# Mutating a minibinder against a DUF4406 domain-containing protein

The surface covered by the binder lay mainly along one helix of a DUF4406 domain-containing protein from Bacillota, extending onto a second helix, a strand and nearby loops. It mixed hydrophobic side chains with positively charged ones.

Target sequence: MKPYHNMLRIYISHPFSGDEKENRRRANNIAWALTMKYPDTLFINPLDAMRYAEYAALSYEQILEQCKCLLCACDAVYMAGAYQYSRGCTEERKTAITERIPVLTNGDELKHFIESHH

Starting 78-residue binder: MKTEIERNLELIEEILERARRRLGEEATAEAEREYRRYSDKLAEDPDFVEIFRLLADDDSTLGLALQYLVRVARQFEA

Modelled complex:
């Protein structure tokens, strides 16, 4: 199969609310680092990739629903940052579980998932 | 908390020492300078520690770990 049919797609679930500028910066650093380590895996950071929704003045709930839709198109979800205390990350984790999308909660799980599907 | 930060400092220092041995002192110098300047901020940042450890898990990506450290540390200046 040619390159785009088998590329893993991993959604990065990272806190946003609170210090939004800092959370976006942290999520971008993570996405950058992971892409450098795994250049054949597509990491999707919705805080950056879906920023246009904020400019379009969508509500928090509308944006979260679109993020869940995007998450459902991915092969796994990586829970990043202080995700345990984030309402948005909690909602995304619940959606992933309901839709039977693997949830990866640390670097060792992430590495194992990528290596077992590469 | 203080014990976790001390453990993270030791982890970062072990990785930097390994990088110095594997890549040489020139290749690690910038990361070591930034670490000396921002060691506490790096060690108390769980995002940094988790990803830095992941990047350094393999010798082939030790250089990437150094780049990540420098990038994160430089953002503390802003």

The structures and binding effects described here came from computation, and none was measured.

The binder met this surface with helices 3 and 4 and their adjoining loops. All mutations were in the binder, and each mutant was built from and compared with the template, the best design up to that point.

## D45A + Y68D

D45A + Y68D was predicted to impair binding severely, and no reliable complex could be modelled. In the template, loop residue D45 formed a salt bridge with target R26, while Y68 in helix 4 lay against target N29, W32 and A33. Losing an ion pair and placing a carboxylate on a largely nonpolar patch could both have been costly.

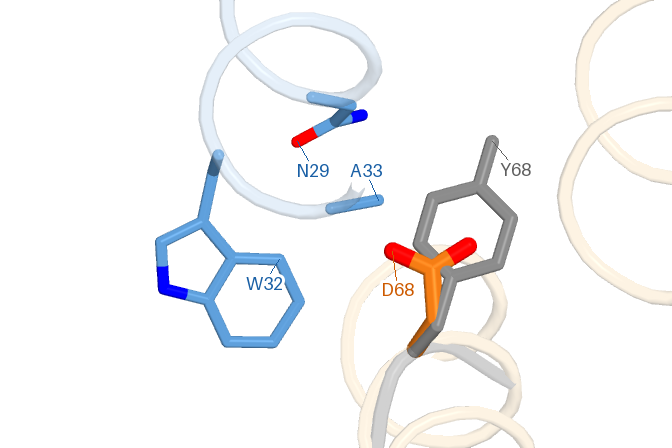
Y68D, overlaid on the template's pose, is shown with target N29, W32 and A33 (old side chain gray, new orange, target residues blue). Here and below, any dashes link polar atoms that lie close in one sampled model; the discussion ignores those that don't recur across predictions.

## D47M + L55K

The D47M + L55K mutant was expected to be a much weaker binder and had no dependable pose. Both positions lay in helix 3. D47 had paired with target R26, hydrogen-bonded to H14 and the G81 backbone, and touched I30, a polar network that methionine could not reproduce. L55 had rested on target A33 and K37, where a lysine might be repelled.

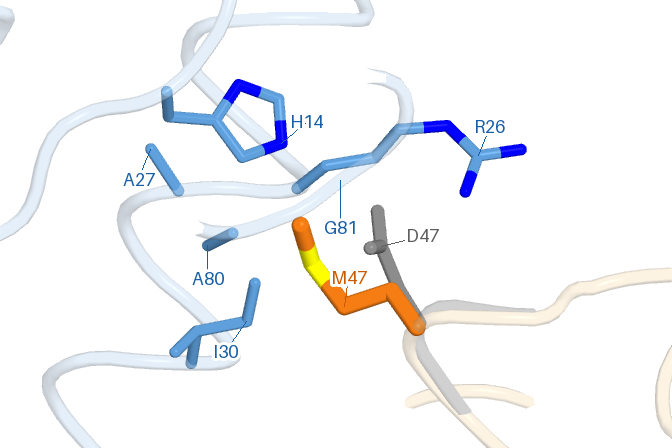
D47M is overlaid on the template's pose among target H14, R26, I30 and G81.

## L54A + Y68A

Predicted affinity was lower for L54A + Y68A. In helix 3, A54 kept the backbone hydrogen bond to target K37 but lost leucine's packing against K37, G107 and K111. A68 reached only target W32. Several contacts elsewhere also shifted, though the simplest inference was that two methyl groups left too much surface uncovered.

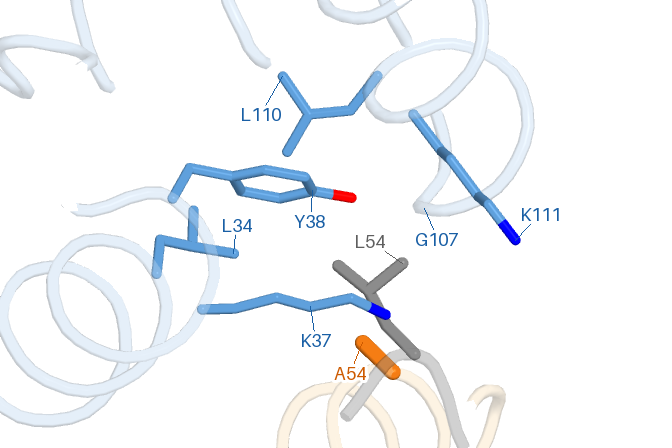
L54A is shown with target K37, G107 and K111.

## D45E + Y68E

D45E + Y68E was predicted to impair binding greatly, leaving the binder's placement uncertain. Glutamate preserved the charge with which D45 had engaged target R26, but again put an acid where tyrosine had covered target W32 and A33. This cast suspicion on charge at position 68, although the longer side chain at 45 might also have fitted badly.

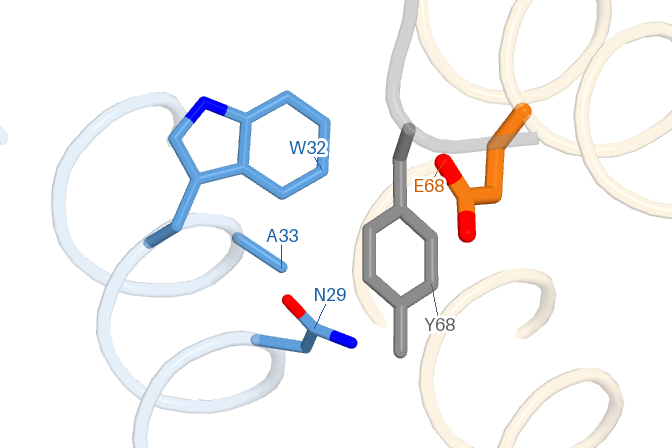
Y68E is shown beside target N29, W32 and A33.

## D58Q + T61S

The D58Q + T61S mutant was expected to be a stronger binder and became the template. Both mutations lay in the loop after helix 3. S61 kept threonine's hydrogen bond to target K37, and Q58 made no steady contact where aspartate had only grazed K37. Nearby, binder D57 gained a salt bridge to K37, while also approaching the like-charged target E115. Removing a competing acid may have favored the new bridge, but the two mutations were not separated.

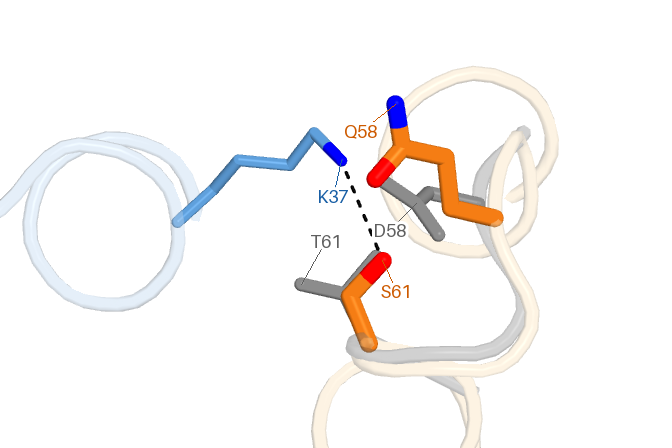
T61S and D58Q are shown around target K37.

## S61D + Y68L

Predicted affinity was essentially unchanged by S61D + Y68L, so the template was kept. D61 turned the hydrogen bond with target K37 into a salt bridge. L68 still covered target W32 and A33 but no longer N29, and binder D47 lost its bridge to target R26. A nonpolar side chain of moderate size appeared acceptable at 68, although gains and losses may have cancelled.

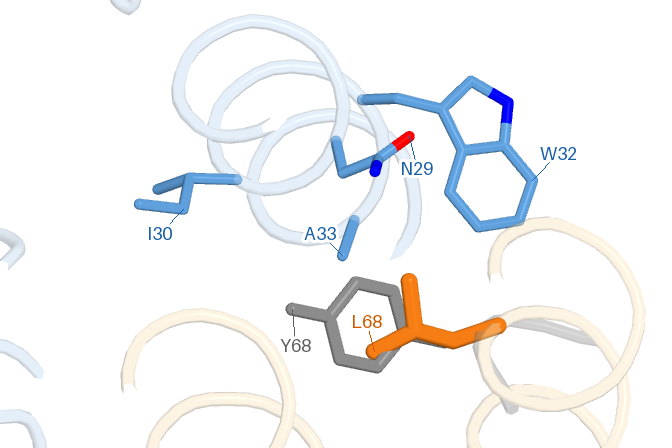
Y68L is shown against target N29, W32 and A33.

## D57M + V72Q

With D57M + V72Q, predicted affinity was far lower and the docking became unreliable. D57, at the end of helix 3, had bridged target K37 and K111, whereas V72 in helix 4 had scarcely reached target N29. The loss of two salt bridges was the more obvious explanation, but an effect of glutamine on the binder's own fold remained possible.

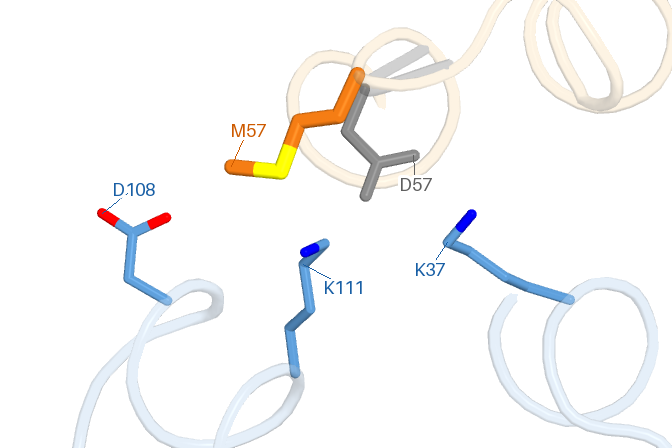
D57M is shown near target K37, D108 and K111.

## L55I + L64I

L55I + L64I was predicted to leave binding about the same and was not carried forward. I55 still packed against target A33 and K37, adding a backbone hydrogen bond to K37. In helix 4, I64 touched target M36 as leucine had. Preserving size and hydrophobicity apparently preserved the fit.

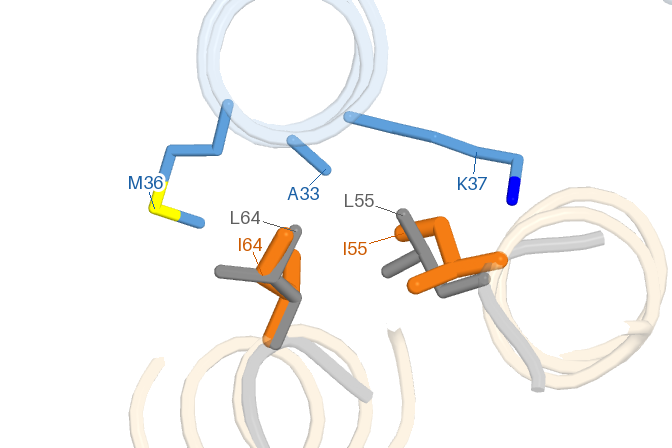
L55I and L64I are shown with target A33, M36 and K37.

## L55R + F76I

The L55R + F76I mutant was expected to be a far weaker binder, with no trustworthy model of the complex. F76 in helix 4 had made no lasting target contact, though it may have supported the fold. Arginine at 55, like lysine earlier, replaced a leucine nestled against target A33 and K37, suggesting that a long cation suited this spot poorly.

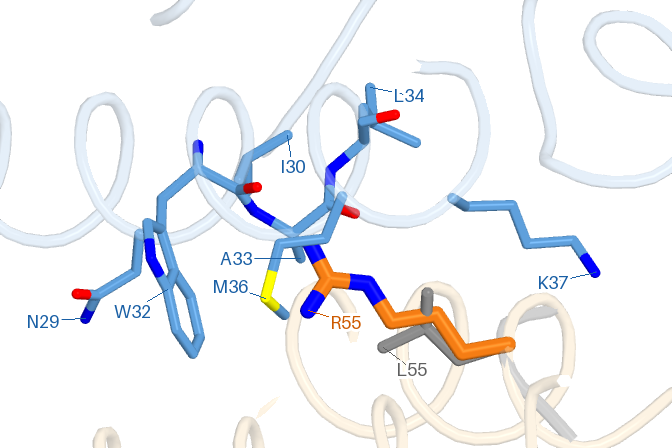
L55R, superimposed on the template's pose, is shown with target A33, K37 and their neighbors.

## L54I + R71F

L54I + R71F was predicted to impair binding sharply. I54 touched only target G107, giving up leucine's contacts with K37 and K111, and binder I51 lost contact with target Y78. In helix 4, F71 packed against target N29 and W32 but lacked arginine's hydrogen bond to N29. Either the altered branching or the missing donor could have mattered.

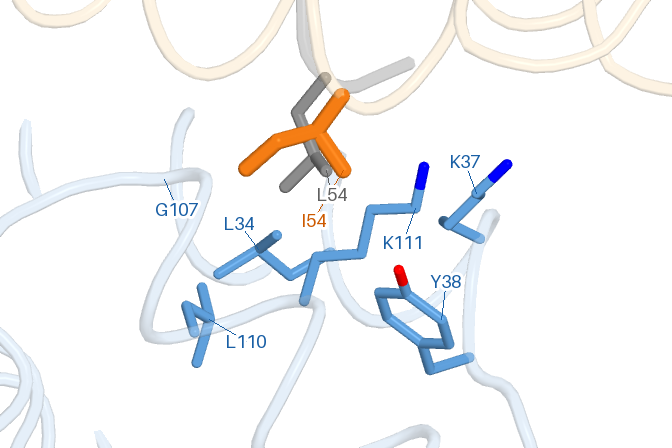
L54I is shown among target K37, G107 and K111.

## E44R + L64I

Predicted affinity was much higher for E44R + L64I, which became the new template. I64 now touched target K37 as well as M36. Position 44, in helix 2, made no steady target contact with either side chain. Elsewhere, binder P46 settled against target R26 and binder E50 gained a hydrogen bond to target Y78, while D47 lost its bond to the target's G81 backbone. These modest changes did not readily explain so large a gain. L64I had appeared neutral alongside L55I, hinting at an indirect role for R44, but neither mutation was tested alone.

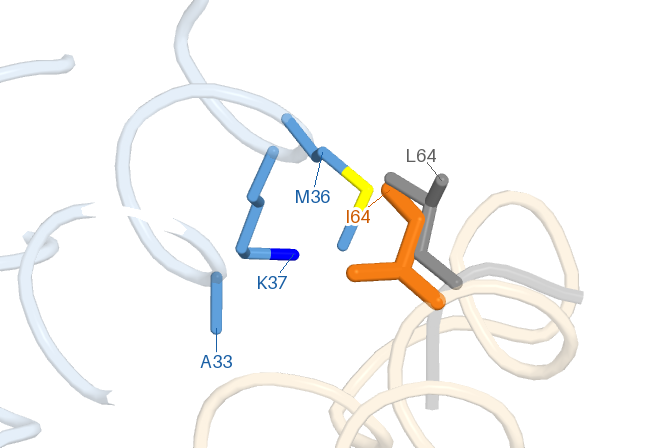
L64I is shown beside target A33, M36 and K37.

## D57S + Q67A

D57S + Q67A was predicted to impair binding. Serine only brushed target K37 and K111, which aspartate had held through salt bridges. In helix 4, A67 lost glutamine's packing on target M36, and binder E50 no longer bonded to target Y78. A new hydrogen bond from binder Q58 to K37 apparently did not compensate.

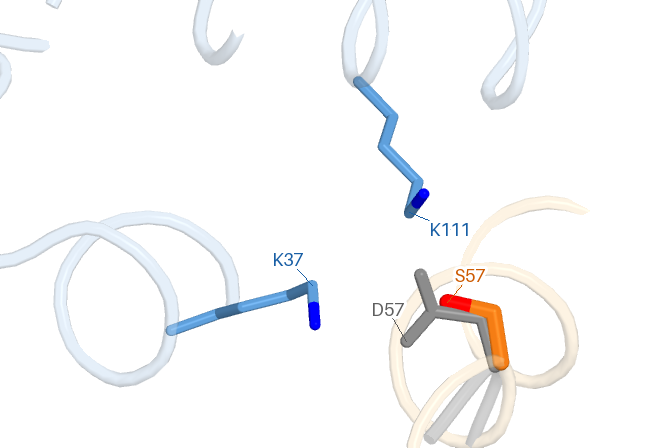
D57S is shown with target K37 and K111.

## D57S + Q75A

The D57S + Q75A mutant was also expected to be a weaker binder. S57 touched target K111 but formed neither salt bridge. A75, in helix 4, stayed against target R25 without glutamine's hydrogen bond to N29, and binder R71 lost its bond to N29 too. Every uncharged replacement at 57 had now accompanied a decline, supporting a role for the acid.

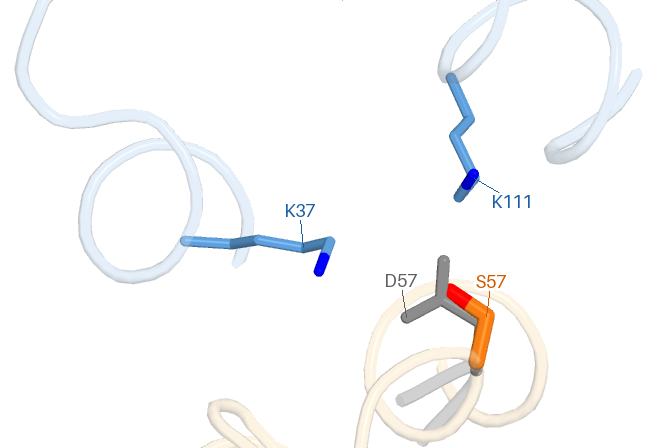
D57S is shown in this mutant near target K37 and K111.

## A56G + Q58D

Predicted affinity was lower with A56G + Q58D. The restored D58 formed a salt bridge with target K37, but sat near target E115, and binder D57 lost its own bridge to K37. This fitted the idea that the two aspartates competed. Position 56 made no steady target contact, yet glycine may have loosened helix 3, since binder L55 also lost contact with target A33.

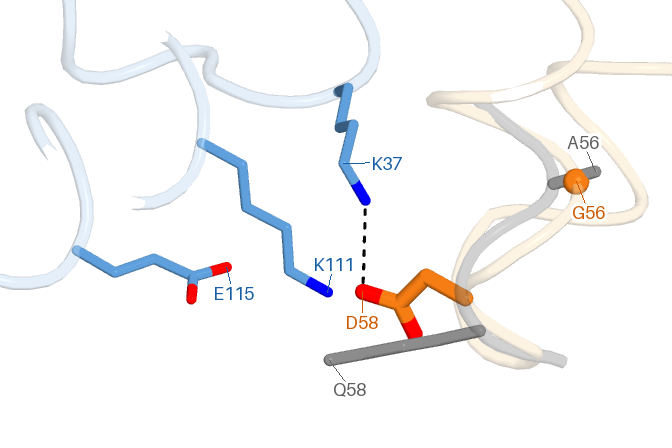
Q58D and A56G are shown with target K37, K111 and E115.

## D47E + R71Y

D47E + R71Y was predicted to impair binding. E47 kept the hydrogen bond to target H14 and formed a salt bridge with R26, although binder P46 lost its packing there. Y71 lay against target N29 and W32 without the hydrogen bond to N29. As with phenylalanine, an aromatic ring seemed a poor substitute for arginine, but the longer acid could have shared the cost.

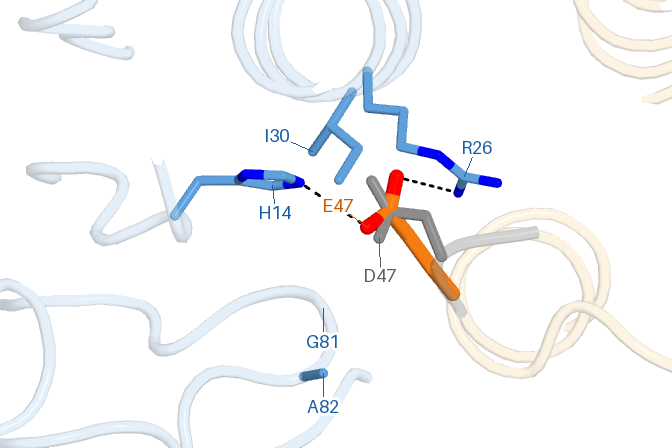
D47E is shown among target H14, R26, I30 and G81.

## E50V + Q67I

The E50V + Q67I mutant was expected to be a weaker binder. E50 in helix 3 had touched target N106 and hydrogen-bonded to Y78 and the G107 backbone. Valine, short and nonpolar, made only glancing contact. I67 packed on target W32 in place of M36, which apparently did not offset the lost hydrogen bonds.

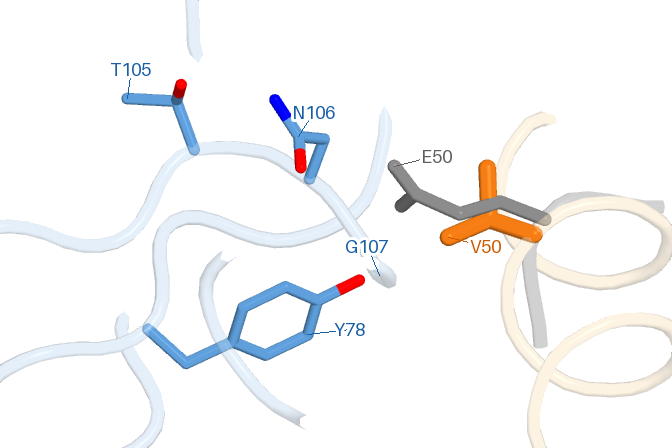
E50V is shown with target Y78, N106 and G107.

## L55W + R71W

Predicted affinity was far lower for L55W + R71W, and no convincing pose emerged. Tryptophan was probably too bulky for leucine's place against target A33 and K37. The second tryptophan replaced the arginine that had bonded to target N29 and rested on W32, so either mutation could have contributed.

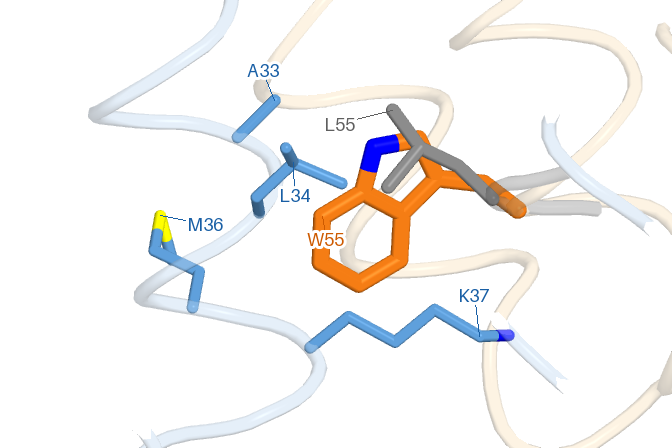
L55W is shown beside target A33, L34, M36 and K37.

## The final design

The best design carried E44R + D58Q + T61S + L64I. It was expected to be a much stronger binder than the starting design, and its interface was modelled with confidence.

Final sequence: MKTEIERNLELIEEILERARRRLGEEATAEAEREYRRYSDKLARDPDFVEIFRLLADQDSSLGIALQYLVRVARQFEA

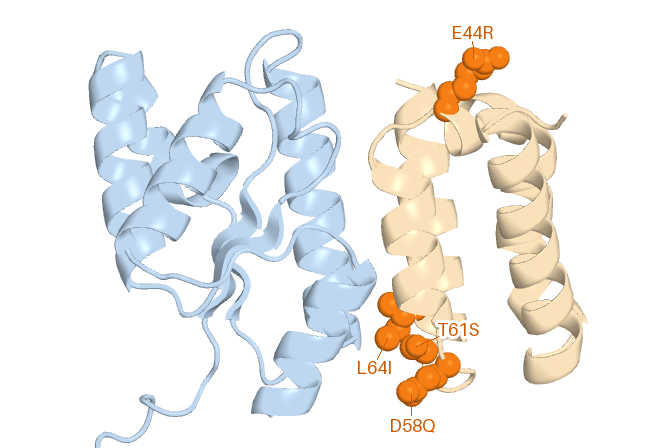
The final complex is shown with the target pale blue, the binder pale orange and the mutated side chains as orange spheres.

## What the target wanted

Because mutations came in pairs, preferences at single positions remained inferences. The predictions favored a hydrophobic center: binder L54 against target K37, G107 and K111, leucine or isoleucine at 55 and 64 along target A33, M36 and K37, and tyrosine or leucine at 68 over target W32 and A33. Binder I51, never mutated, covered target I30 and Y78.

Around this center they favored well-placed acids, with binder D45 and D47 at target R26 and H14, E50 at Y78 and G107, and D57 between K37 and K111. The polar binder residues S61, R71 and Q75 supplied hydrogen bonds to target K37 and N29, while Q67 packed on M36. R44 and Q58 belonged to favored pairs despite little direct contact.

The predictions argued against cations or tryptophan at binder position 55, acids at 68, aromatic rings at 71, alanine or isoleucine at 54, and loss of the carboxylate at 47, 50 or 57.